Reading an antibody interface with a bacterial acylphosphatase

The starting design is an antibody Fv that sits across two loops of a bacterial acylphosphatase and reaches a neighbouring helix. All structures and binding outcomes here are computed predictions, not measurements.

Target sequence: MITANVLILGFVQGIGFRQFIKRNANRLGITGWVKNTEGNRVEAMFSGQKEKIEEMIKLCRKGPFLADIKRVDVEWEQSAQNFETFEIIL

Starting design: VH: EVQLVQSGAEVKKPGSSVKVSCKASGGTFSSYYISWVRQAPGQGLEWMGVIRTSSGTTDYAQKFQGRVTITADESTSTAYMELSSLRSEDTAVYYCARGLRYDPSDEGAYWGQGTLVTVSS VL: NFMLTQPHSVSESPGKTVTISCTRSSGSIDDFNVQWYQQRPGSAPTTVIYRNNKRPSGVPDRFSGSIDSSSNSASLTISGLKTEDEADYYCQSIDGDAPEIVFGGGTKLTVL

The two are predicted to dock like this:
């Protein structure tokens, strides 16, 4: 089990990106959270199997309908954080 | 200021095709989306499809899949919508619109003036 | 696929306030921007609200937009109604899972 912090920049807010991430995280068995942050960004924390988190990151680079992804920044953490579920937060 | 100027009204016979143009000007952009929306007399707005002008990538509403073709010419900043196998039900005002997807550099959507297409025998 | 449901018509007297609702059938309203368009007879639509609650330059501040998570809806509120506000109003949003841009059915505003 490993954790990644992910920051997604581009035209990424108000187009269902957080729901897209939550649905795919649930399908991939990933826990954590996703939120909109200032500057037209989506920020997420993914906890789970490394290979599944890598798949999630590939999905984030594509995004939902009409997303334009400029950059996806990934920071891998050395120690896993534990979450019960995957949630959209404020 | 973003402006969208469309080609003029057309009268068409059933079974023919129509191609409407939409020339965009103003603003500073490296990429944008142009949608086509129609409105039959007395009816609401109906989305037909979208093109990302930098790549030519399109998505079409299921209702129009197979009959609509949307293209763009980046060098002239012009998008085109072609609707084939015209029927009387296709009589409508056809609009191009930019910004039906959120764009942080824009103040919402910008609409062309509309192009009336009349399909009659 | 989802729907945006608006009342067919609303009416109110000059100087009063009207609210036009726009209810999203699936997907959270919080995650999808809502835009509002005014269309006068014979004219193209024009934007009066974008990004849920922002006004373009030139749109009077008596136009306002909001969203409500509990009812999964957006609202366009017009205060200080003027006869020039008589028009059709459309909400619009997108489906993040399917390539679809969706308009509400439209609301005819009559100013009596």
């Amino acid at each position: 089990m490993i954790t990644a912090n992910v920051l997604i920049l581009g035209f990424v807010q108000g187009i269902g990106f957080r729901q897209f991430i939550k649905r795919n995280a649930n399908r991939l068995g990933i826990t954590g959270w996703v939120k909109n942050t200032e500057g037209n960004r989506v920020e997420a924390m993914f906890s789970g199997q490394k290979e599944k988190i890598e798949e999630m990151i590939k999905l984030c680079r594509k995004g939902p309908f009409l997303a334009d992804i400029k950059r996806v920044d990934v920071e891998w953490e050395q120690s896993a954080q534990n979450f019960e579920t995957f949630e959209i937060i404020l | 200021e973003v402006q969208l100027v469309q080609s003029g009204a057309e009268v068409k016979k059933p079974g023919s095709s129509v191609k409407v143009s939409c020339k965009a000007s103003g603003g500073t952009f490296s990429s944008y989306y142009i949608s086509w929306v129609r409105q039959a007399p007395g009816q609401g707005l109906e989305w037909m499809g979208v093109i990302r002008t930098s790549s030519g990538t399109t998505d079409y509403a299921q209702k129009f899949q197979g009959r609509v073709t949307i293209t763009a010419d980046e060098s002239t900043s012009t998008a085109y919508m072609e609707l084939s196998s015209l029927r009387s039900e296709d009589t409508a005002v056809y609009y191009c619109a930019r910004g039906l997807r959120y764009d942080p550099s824009d103040e919402g959507a910008y609409w062309g003036q509309g192009t009336l297409v009349t399909v009659s025998s | 696929n989802f729907m945006l449901t608006q009342p067919h018509s609303v009416s109110e007297s000059p100087g009063k306030t009207v609210t036009i609702s726009c209810t999203r059938s699936s997907g959270s309203i919080d995650d999808f921007n809502v835009q509002w368009y005014q269309q006068r007879p014979g004219s193209a639509p024009t934007t009066v609200i974008y990004r849920n609650n922002k006004r373009p330059s030139g749109v009077p501040d008596r136009f306002s937009g909001s969203i409500d998570s509990s009812s999964n809806s957006a609202s366009l509120t017009i205060s200080g109604l003027k006869t020039e506000d008589e028009a059709d109003y459309y909400c619009q949003s997108i489906d993040g899972d399917a390539p679809e841009i969706v308009f509400g059915g439209g609301t005819k505003l009559t100013v009596l």

Numbering is sequential along each chain. H: and L: mark the binder's heavy and light chains; unprefixed residues belong to the target.

L:Asp31, L:Phe32 and L:Asn33 hold the Gly14 to Gly16 loop through packing and backbone hydrogen bonds, while both chains surround the hydrophobic Phe65 and Leu66. Salt bridges join L:Asp31 to Arg18, L:Asp97 to Arg23, and both H:Arg52 and H:Arg101 to Asp68. Each trial is compared with the parent, the best design so far.

Q: Trial 1 puts alanine in place of H:Tyr33, which touches Leu66; serine in place of H:Tyr102, which has no steady contact; and arginine in place of L:Asn33, which holds Gly14. Is the predicted binding stronger or weaker?

A: Much weaker. The variant has no reliable pose, so lost packing around Leu66 is only one possible cause.

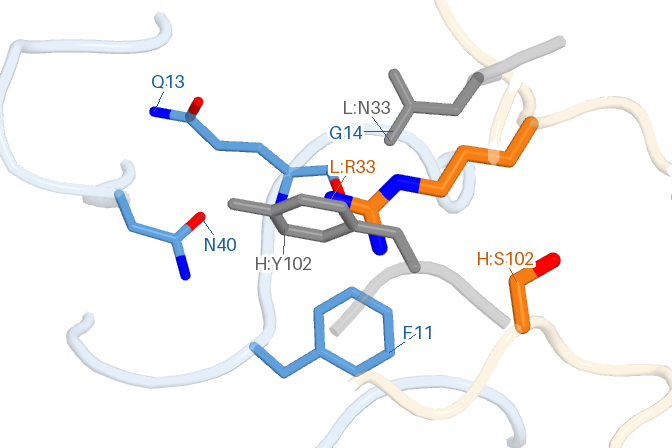
Arginine in place of L:Asn33 and serine in place of H:Tyr102, with old side chains gray, new ones orange, and target Phe11, Gln13 and Gly14 blue. Dashes in these pictures mark polar contacts in a single prediction; only those that persist from model to model count as bonds in the text.

Q: Trial 2 puts asparagine in place of H:Arg52, which pairs with Asp68, and serine in place of H:Asp103, which lacks steady contact. Is predicted affinity better than the parent's?

A: No, far poorer. The placement is uncertain, though asparagine cannot supply arginine's positive charge.

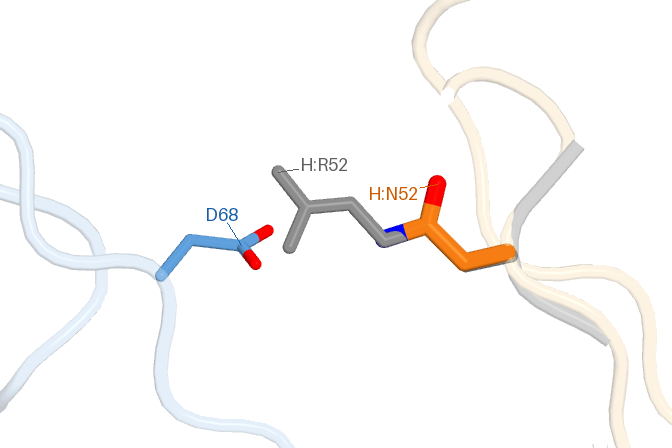
Asparagine in place of H:Arg52, laid onto the parent's pose with Asp68.

Q: Trial 3 puts lysine in place of H:Arg52, Asp68's partner; glutamate in place of L:Gly27, without steady contact; and threonine in place of L:Asp31, which bonds to Ile15, Gly16, Arg18 and Gln19. How would you rate the expected effect on binding?

A: Harmful, most likely. No dependable pose emerges. Threonine may lose aspartate's close polar fit at the start of the helix.

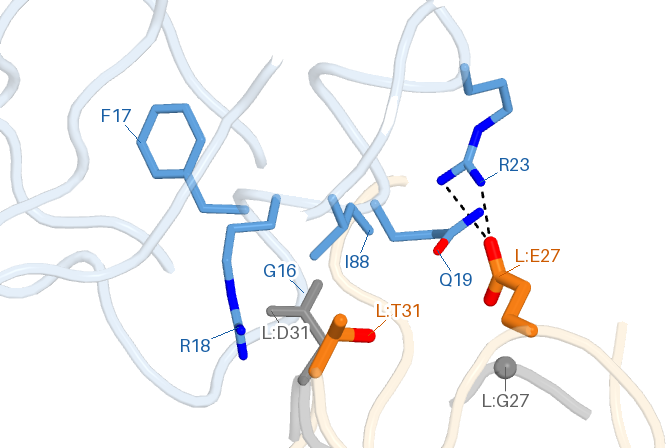
Threonine in place of L:Asp31 and glutamate in place of L:Gly27, with Arg18 and Gln19.

Q: Trial 4 puts serine in place of H:Asp103, without steady contact, and alanine in place of L:Asp95, which grazes Phe65. Is this variant predicted to bind more tightly?

A: No, much less tightly, with no settled pose. The original contacts do not explain this.

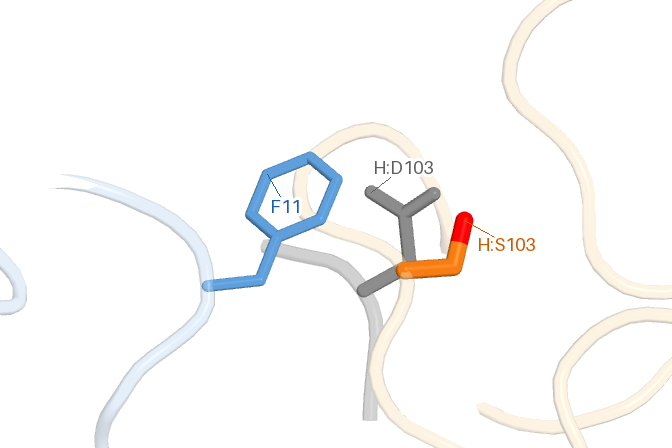
Serine in place of H:Asp103, laid onto the parent's pose with Phe11.

Q: Trial 5 puts leucine in place of L:Phe32, which covers Ile15, Gly16 and Gln19; glutamate in place of L:Asn33, on Gly14; and tyrosine in place of L:Glu100, which brushes Phe65. Would you expect the target to be held more firmly?

A: No, less firmly in the prediction. The new contacts are uncertain, but leucine may cover the loop less well than a flat ring.

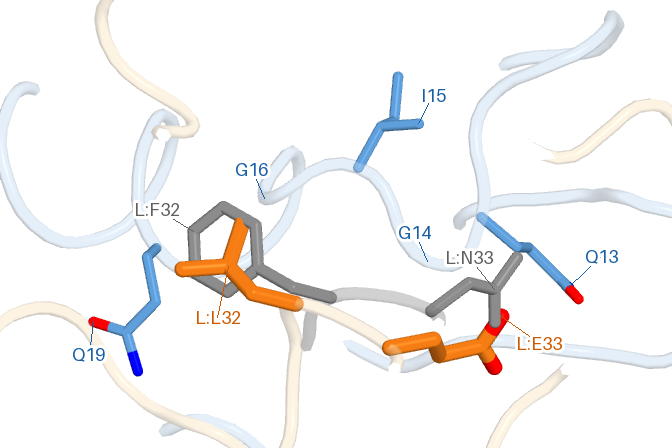
Leucine in place of L:Phe32 and glutamate in place of L:Asn33, with Gly14, Ile15 and Gly16.

Q: Trial 6 puts isoleucine in place of H:Arg101, which engages Phe11, Leu66 and Asp68; valine in place of L:Ala98, which grazes Phe65; and lysine in place of L:Pro99, which rests against Phe65. Is the modelled complex more or less stable?

A: Less stable. Without a trustworthy pose, arginine's lost polar contacts and proline's lost rigidity are both plausible causes.

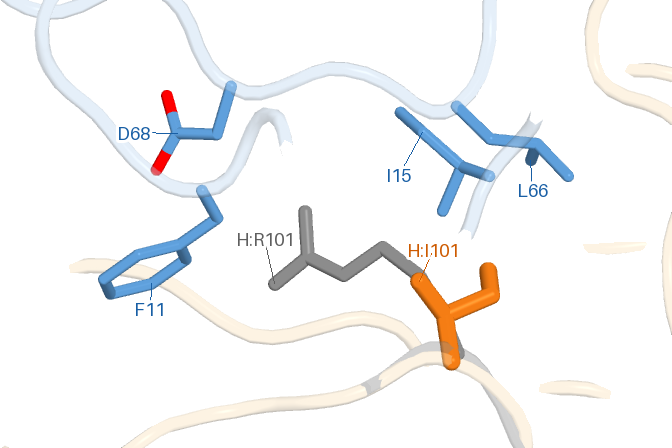
Isoleucine in place of H:Arg101, with Phe11, Leu66 and Asp68.

Q: Trial 7 puts serine in place of H:Asp59, against Phe65; glutamine in place of H:Asp103, without steady contact; and proline in place of L:Glu100, which brushes Phe65. Is the predicted binder stronger or weaker?

A: Much weaker, and it cannot be placed reliably. Every variant lacking H:Asp103 has fared badly, hinting that it supports its own loop, although it never changes alone.

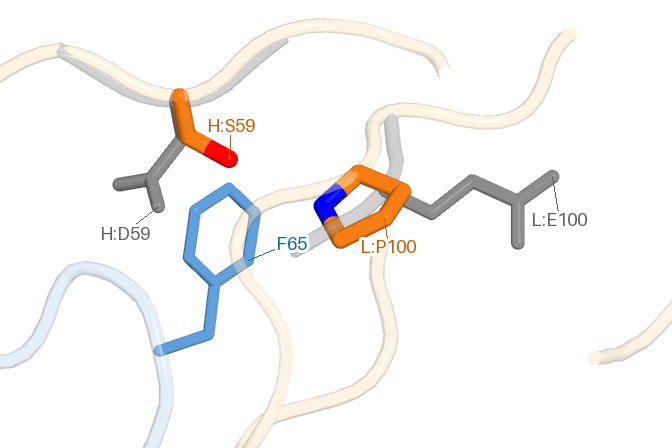
Serine in place of H:Asp59 and proline in place of L:Glu100, laid onto the parent's pose with Phe65.

Q: Trial 8 puts glutamate in place of H:Ser105, without steady contact, and tyrosine in place of L:Ser28, which just reaches Gln19. Does predicted affinity improve?

A: Yes, and this becomes the parent. L:Tyr28 hydrogen-bonds to Gln19 through its backbone, while H:Glu105 finds no steady partner. The bond may help, but neither change is tested alone.

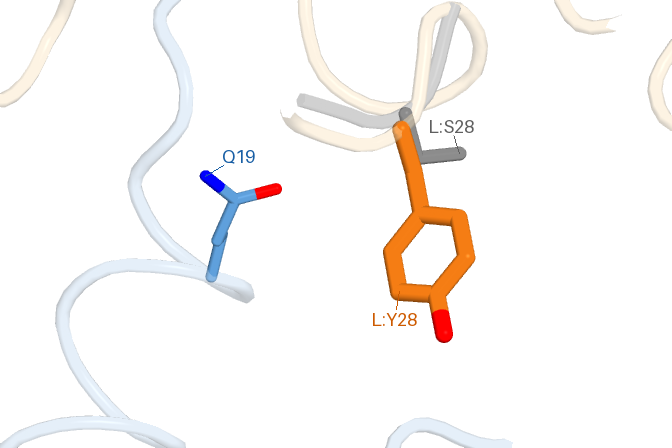
Tyrosine in place of L:Ser28, with Gln19.

Q: Trial 9 puts alanine in place of H:Arg101, on Phe11, Leu66 and Asp68; tyrosine in place of L:Phe32, on Ile15, Gly16 and Gln19; and phenylalanine in place of L:Ile101, on Phe65 and Leu66. How do you rate the predicted effect?

A: Neutral, most likely, so the parent stays. L:Tyr32 preserves the ring's contacts, while H:Ala101 and L:Phe101 keep only Leu66. New packing of H:Tyr33 and H:Thr57 against Phe65 may offset lost bonds to Asp68 and Gln19.

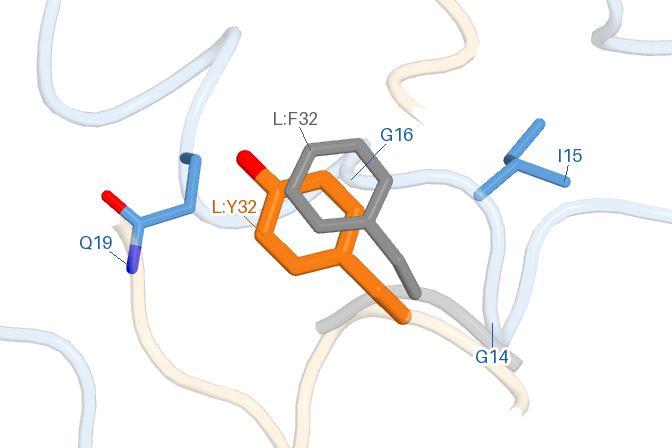
Tyrosine in place of L:Phe32, with Ile15, Gly16 and Gln19.

Q: Trial 10 puts tryptophan in place of H:Tyr102, now against Phe11, and aspartate in place of L:Glu100, which skims Phe65. Is modelled binding tighter?

A: No, far looser, with no convincing pose. The larger ring might crowd the surface around Phe11.

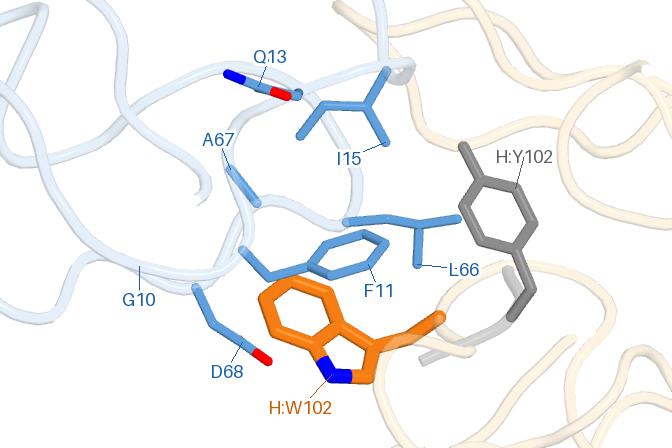
Tryptophan in place of H:Tyr102, laid onto the parent's pose with Phe11 and Gln13.

Q: Trial 11 puts threonine in place of H:Arg101, on Phe11, Leu66 and Asp68; serine in place of L:Tyr28, bonded to Gln19; and glutamate in place of L:Pro99, on Phe65. Do you think the predicted hold is firmer?

A: No, about as firm, and the parent stays. H:Thr101 keeps Leu66, but the Asp68 salt bridges disappear and L:Ser28 releases Gln19. L:Glu99 touches Pro64 and hydrogen-bonds to Phe65's backbone, perhaps compensating.

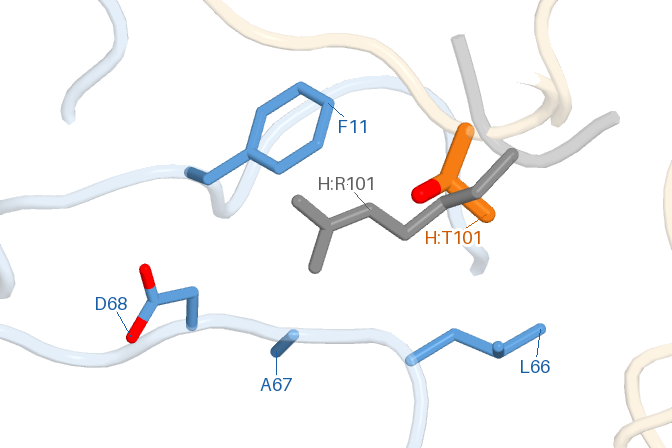
Threonine in place of H:Arg101, with Phe11, Leu66 and Asp68.

Q: Trial 12 puts tyrosine in place of L:Asn33, on Gly14; alanine in place of L:Gly96, which now grazes Ile15, Pro64 and Phe65; and alanine in place of L:Glu100, which brushes Phe65. Is the computed complex more or less stable?

A: More stable, and all three changes carry forward. L:Tyr33 keeps the Gly14 backbone bond and reaches Gln13, L:Ala96 meets Gly16, and L:Ala100 still only brushes Phe65. Fuller coverage of the glycine-rich loop probably helps.

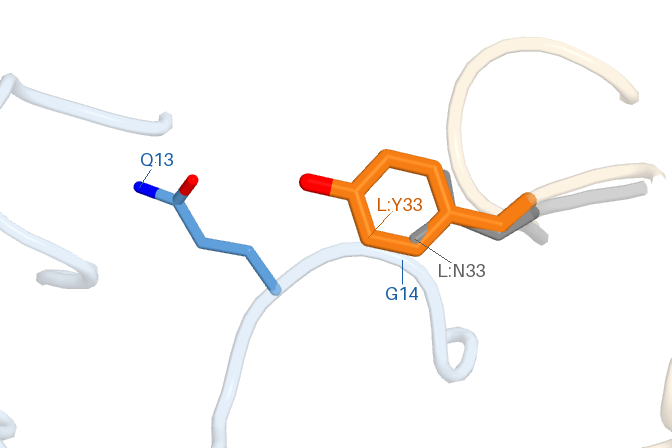
Tyrosine in place of L:Asn33, with Gln13 and Gly14.

Q: Trial 13 puts glycine in place of H:Arg101, now on Phe11, Ile15, Leu66 and Asp68; serine in place of L:Tyr28, on Gln19; and tyrosine in place of L:Ala100, which skims Phe65. Is predicted binding stronger or weaker?

A: Much weaker. L:Tyr100 lies against Phe65 and Leu66, but H:Gly101 hardly reaches Leu66 and L:Ser28 loses Gln19. Glycine may also loosen the heavy-chain loop.

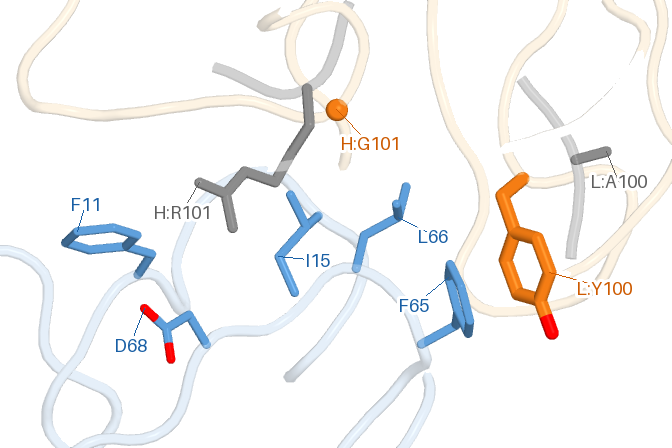
Glycine in place of H:Arg101 and tyrosine in place of L:Ala100, with Phe65, Leu66 and Asp68.

Q: Trial 14 puts asparagine in place of H:Tyr33, on Leu66 and Asp68; glycine in place of H:Pro104, on Phe11; and methionine in place of L:Asp31, bonded to Ile15, Gly16, Arg18 and Gln19. Is expected affinity better?

A: No, poorer. Both heavy-chain positions lose contact. L:Met31 keeps the Gly16 backbone bond and touches Arg18, Gln19 and Ile88, but makes no salt bridge. Losses on both chains probably contribute.

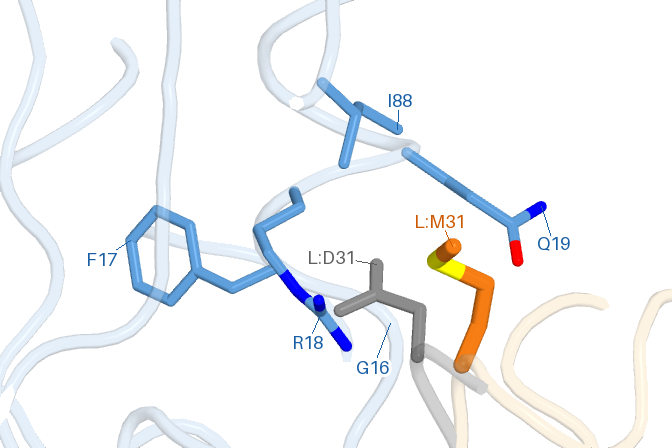
Methionine in place of L:Asp31, with Arg18, Gln19 and Ile88.

Q: Trial 15 puts asparagine in place of H:Arg52, now only grazing Asp68; serine in place of L:Tyr28, on Gln19; and leucine in place of L:Phe32, on Ile15, Gly16 and Gln19. How would you rate the modelled effect?

A: Very harmful, most likely. H:Asn52 still grazes Asp68, L:Ser28 loses contact, and L:Leu32 merely skims the loop. Neighbouring L:Asp31 loses two hydrogen bonds, suggesting that the ring helps position it.

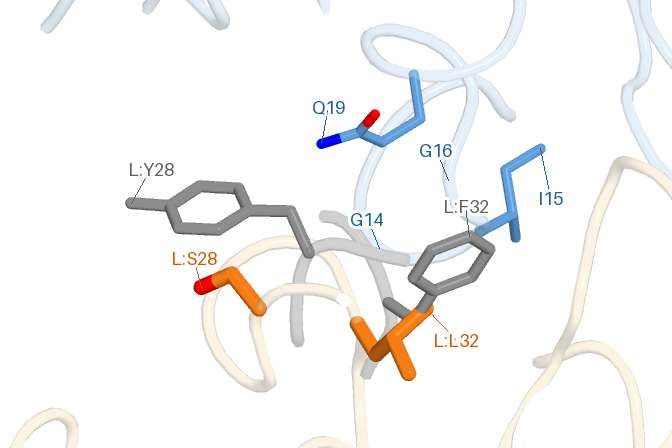
Leucine in place of L:Phe32 and serine in place of L:Tyr28, with Ile15, Gly16 and Gln19.

Q: Trial 16 puts serine in place of H:Arg101, on Phe11, Ile15, Leu66 and Asp68; aspartate in place of L:Tyr33, on Gln13 and Gly14; and lysine in place of L:Pro99, on Phe65. Is predicted binding tighter?

A: No, less tight, and the pose shifts. The new residues keep only Leu66, Gly14 and Phe65, respectively. Shortening two large side chains may leave too little to hold the orientation.

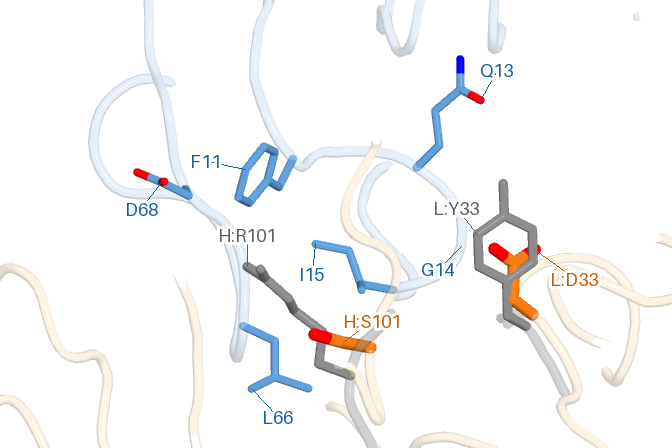
Serine in place of H:Arg101 and aspartate in place of L:Tyr33, with Gly14, Leu66 and Asp68.

Q: Trial 17 puts alanine in place of H:Tyr102, now just brushing Phe11 and Gln13; serine in place of L:Tyr28, on Gln19; and glutamate in place of L:Pro99, on Phe65. Would you expect a firmer hold?

A: Yes, far firmer in the prediction, and this becomes the parent. H:Ala102 grazes Phe11, L:Ser28 grazes Gln19, and L:Glu99 rests against Phe65. These contacts do not explain the gain. The same light-chain changes appear in trial 11, but in a different background, so alanine cannot take sole credit.

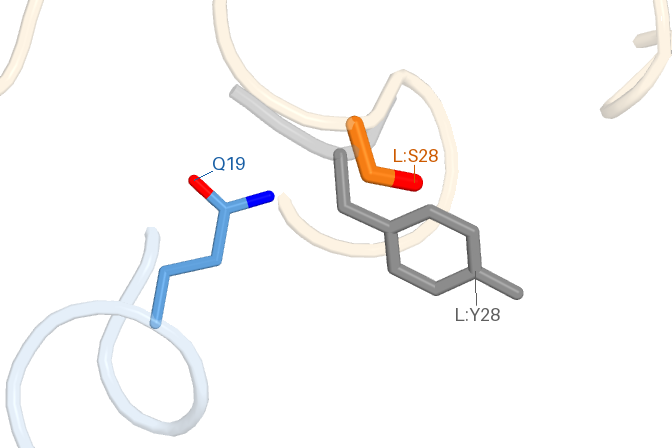
Serine in place of L:Tyr28, with Gln19.

Q: Trial 18 puts serine in place of L:Asp31, bonded to Ile15, Gly16, Arg18 and Gln19; tyrosine in place of L:Phe32, on Ile15 and Gly16; and threonine in place of L:Arg51, which grazes Asn40. Is the modelled complex more or less stable?

A: Less stable. L:Ser31 hydrogen-bonds to Arg18 and Gln19, L:Tyr32 adds Gln19, and L:Thr51 has no steady contact. Losing aspartate's salt bridge and backbone bonds is a likely cause.

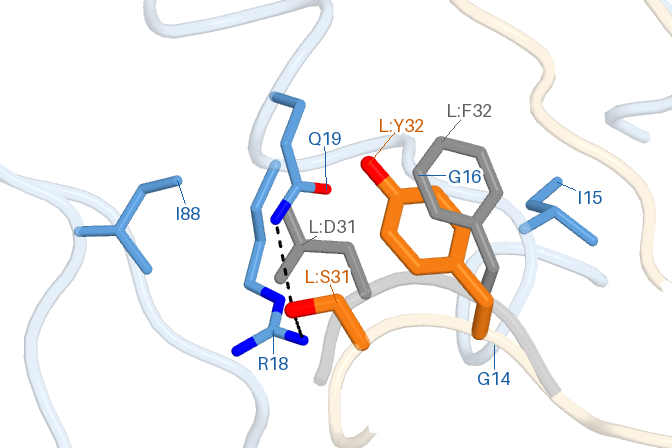
Serine in place of L:Asp31 and tyrosine in place of L:Phe32, with Gly16, Arg18 and Gln19.

The best design comes from trial 17 and is predicted to bind far better than the start, with a confidently modelled interface. It carries H:Ala102, H:Glu105, L:Tyr33, L:Ala96, L:Glu99 and L:Ala100, with L:Ser28 restored.

Final design: VH: EVQLVQSGAEVKKPGSSVKVSCKASGGTFSSYYISWVRQAPGQGLEWMGVIRTSSGTTDYAQKFQGRVTITADESTSTAYMELSSLRSEDTAVYYCARGLRADPEDEGAYWGQGTLVTVSS VL: NFMLTQPHSVSESPGKTVTISCTRSSGSIDDFYVQWYQQRPGSAPTTVIYRNNKRPSGVPDRFSGSIDSSSNSASLTISGLKTEDEADYYCQSIDADAEAIVFGGGTKLTVL

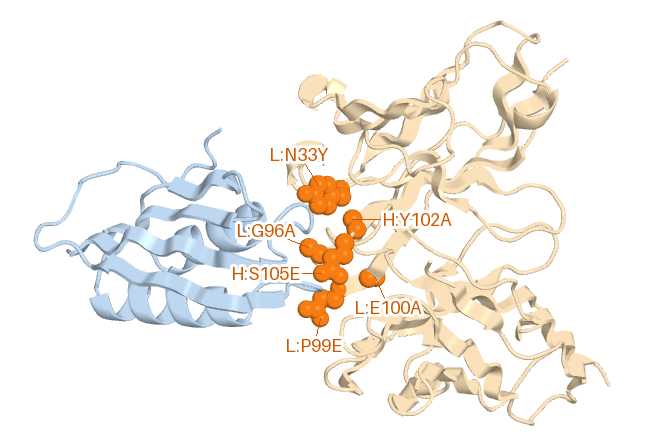
The final complex, with the target pale blue, the binder pale orange and side chains that differ from the start as orange spheres.

Because changes come in groups, preferences at single positions remain inferences. Along Gln13 to Gln19, the predictions favor L:Asp31 for its hydrogen bonds and Arg18 salt bridge, followed by the aromatic L:Phe32 and L:Tyr33, whose rings suit a loop left exposed by glycines. L:Asp97 adds a negative charge opposite Arg23.

Around Phe65 and Leu66, they favor a largely hydrophobic enclosure of H:Tyr33, H:Trp47, L:Ile94 and L:Ile101, joined by H:Asp59 and L:Glu99. H:Pro104 covers Phe11, and H:Arg101 spans Phe11, Leu66 and Asp68, although alanine or threonine there breaks even in some combinations.

They disfavor replacing L:Asp31, H:Tyr33, H:Arg52 or H:Asp103, putting leucine in place of L:Phe32, and putting a charged residue in place of L:Tyr33. Where the best design has H:Ala102, variants with serine or tryptophan fare poorly, so small size alone is no guide.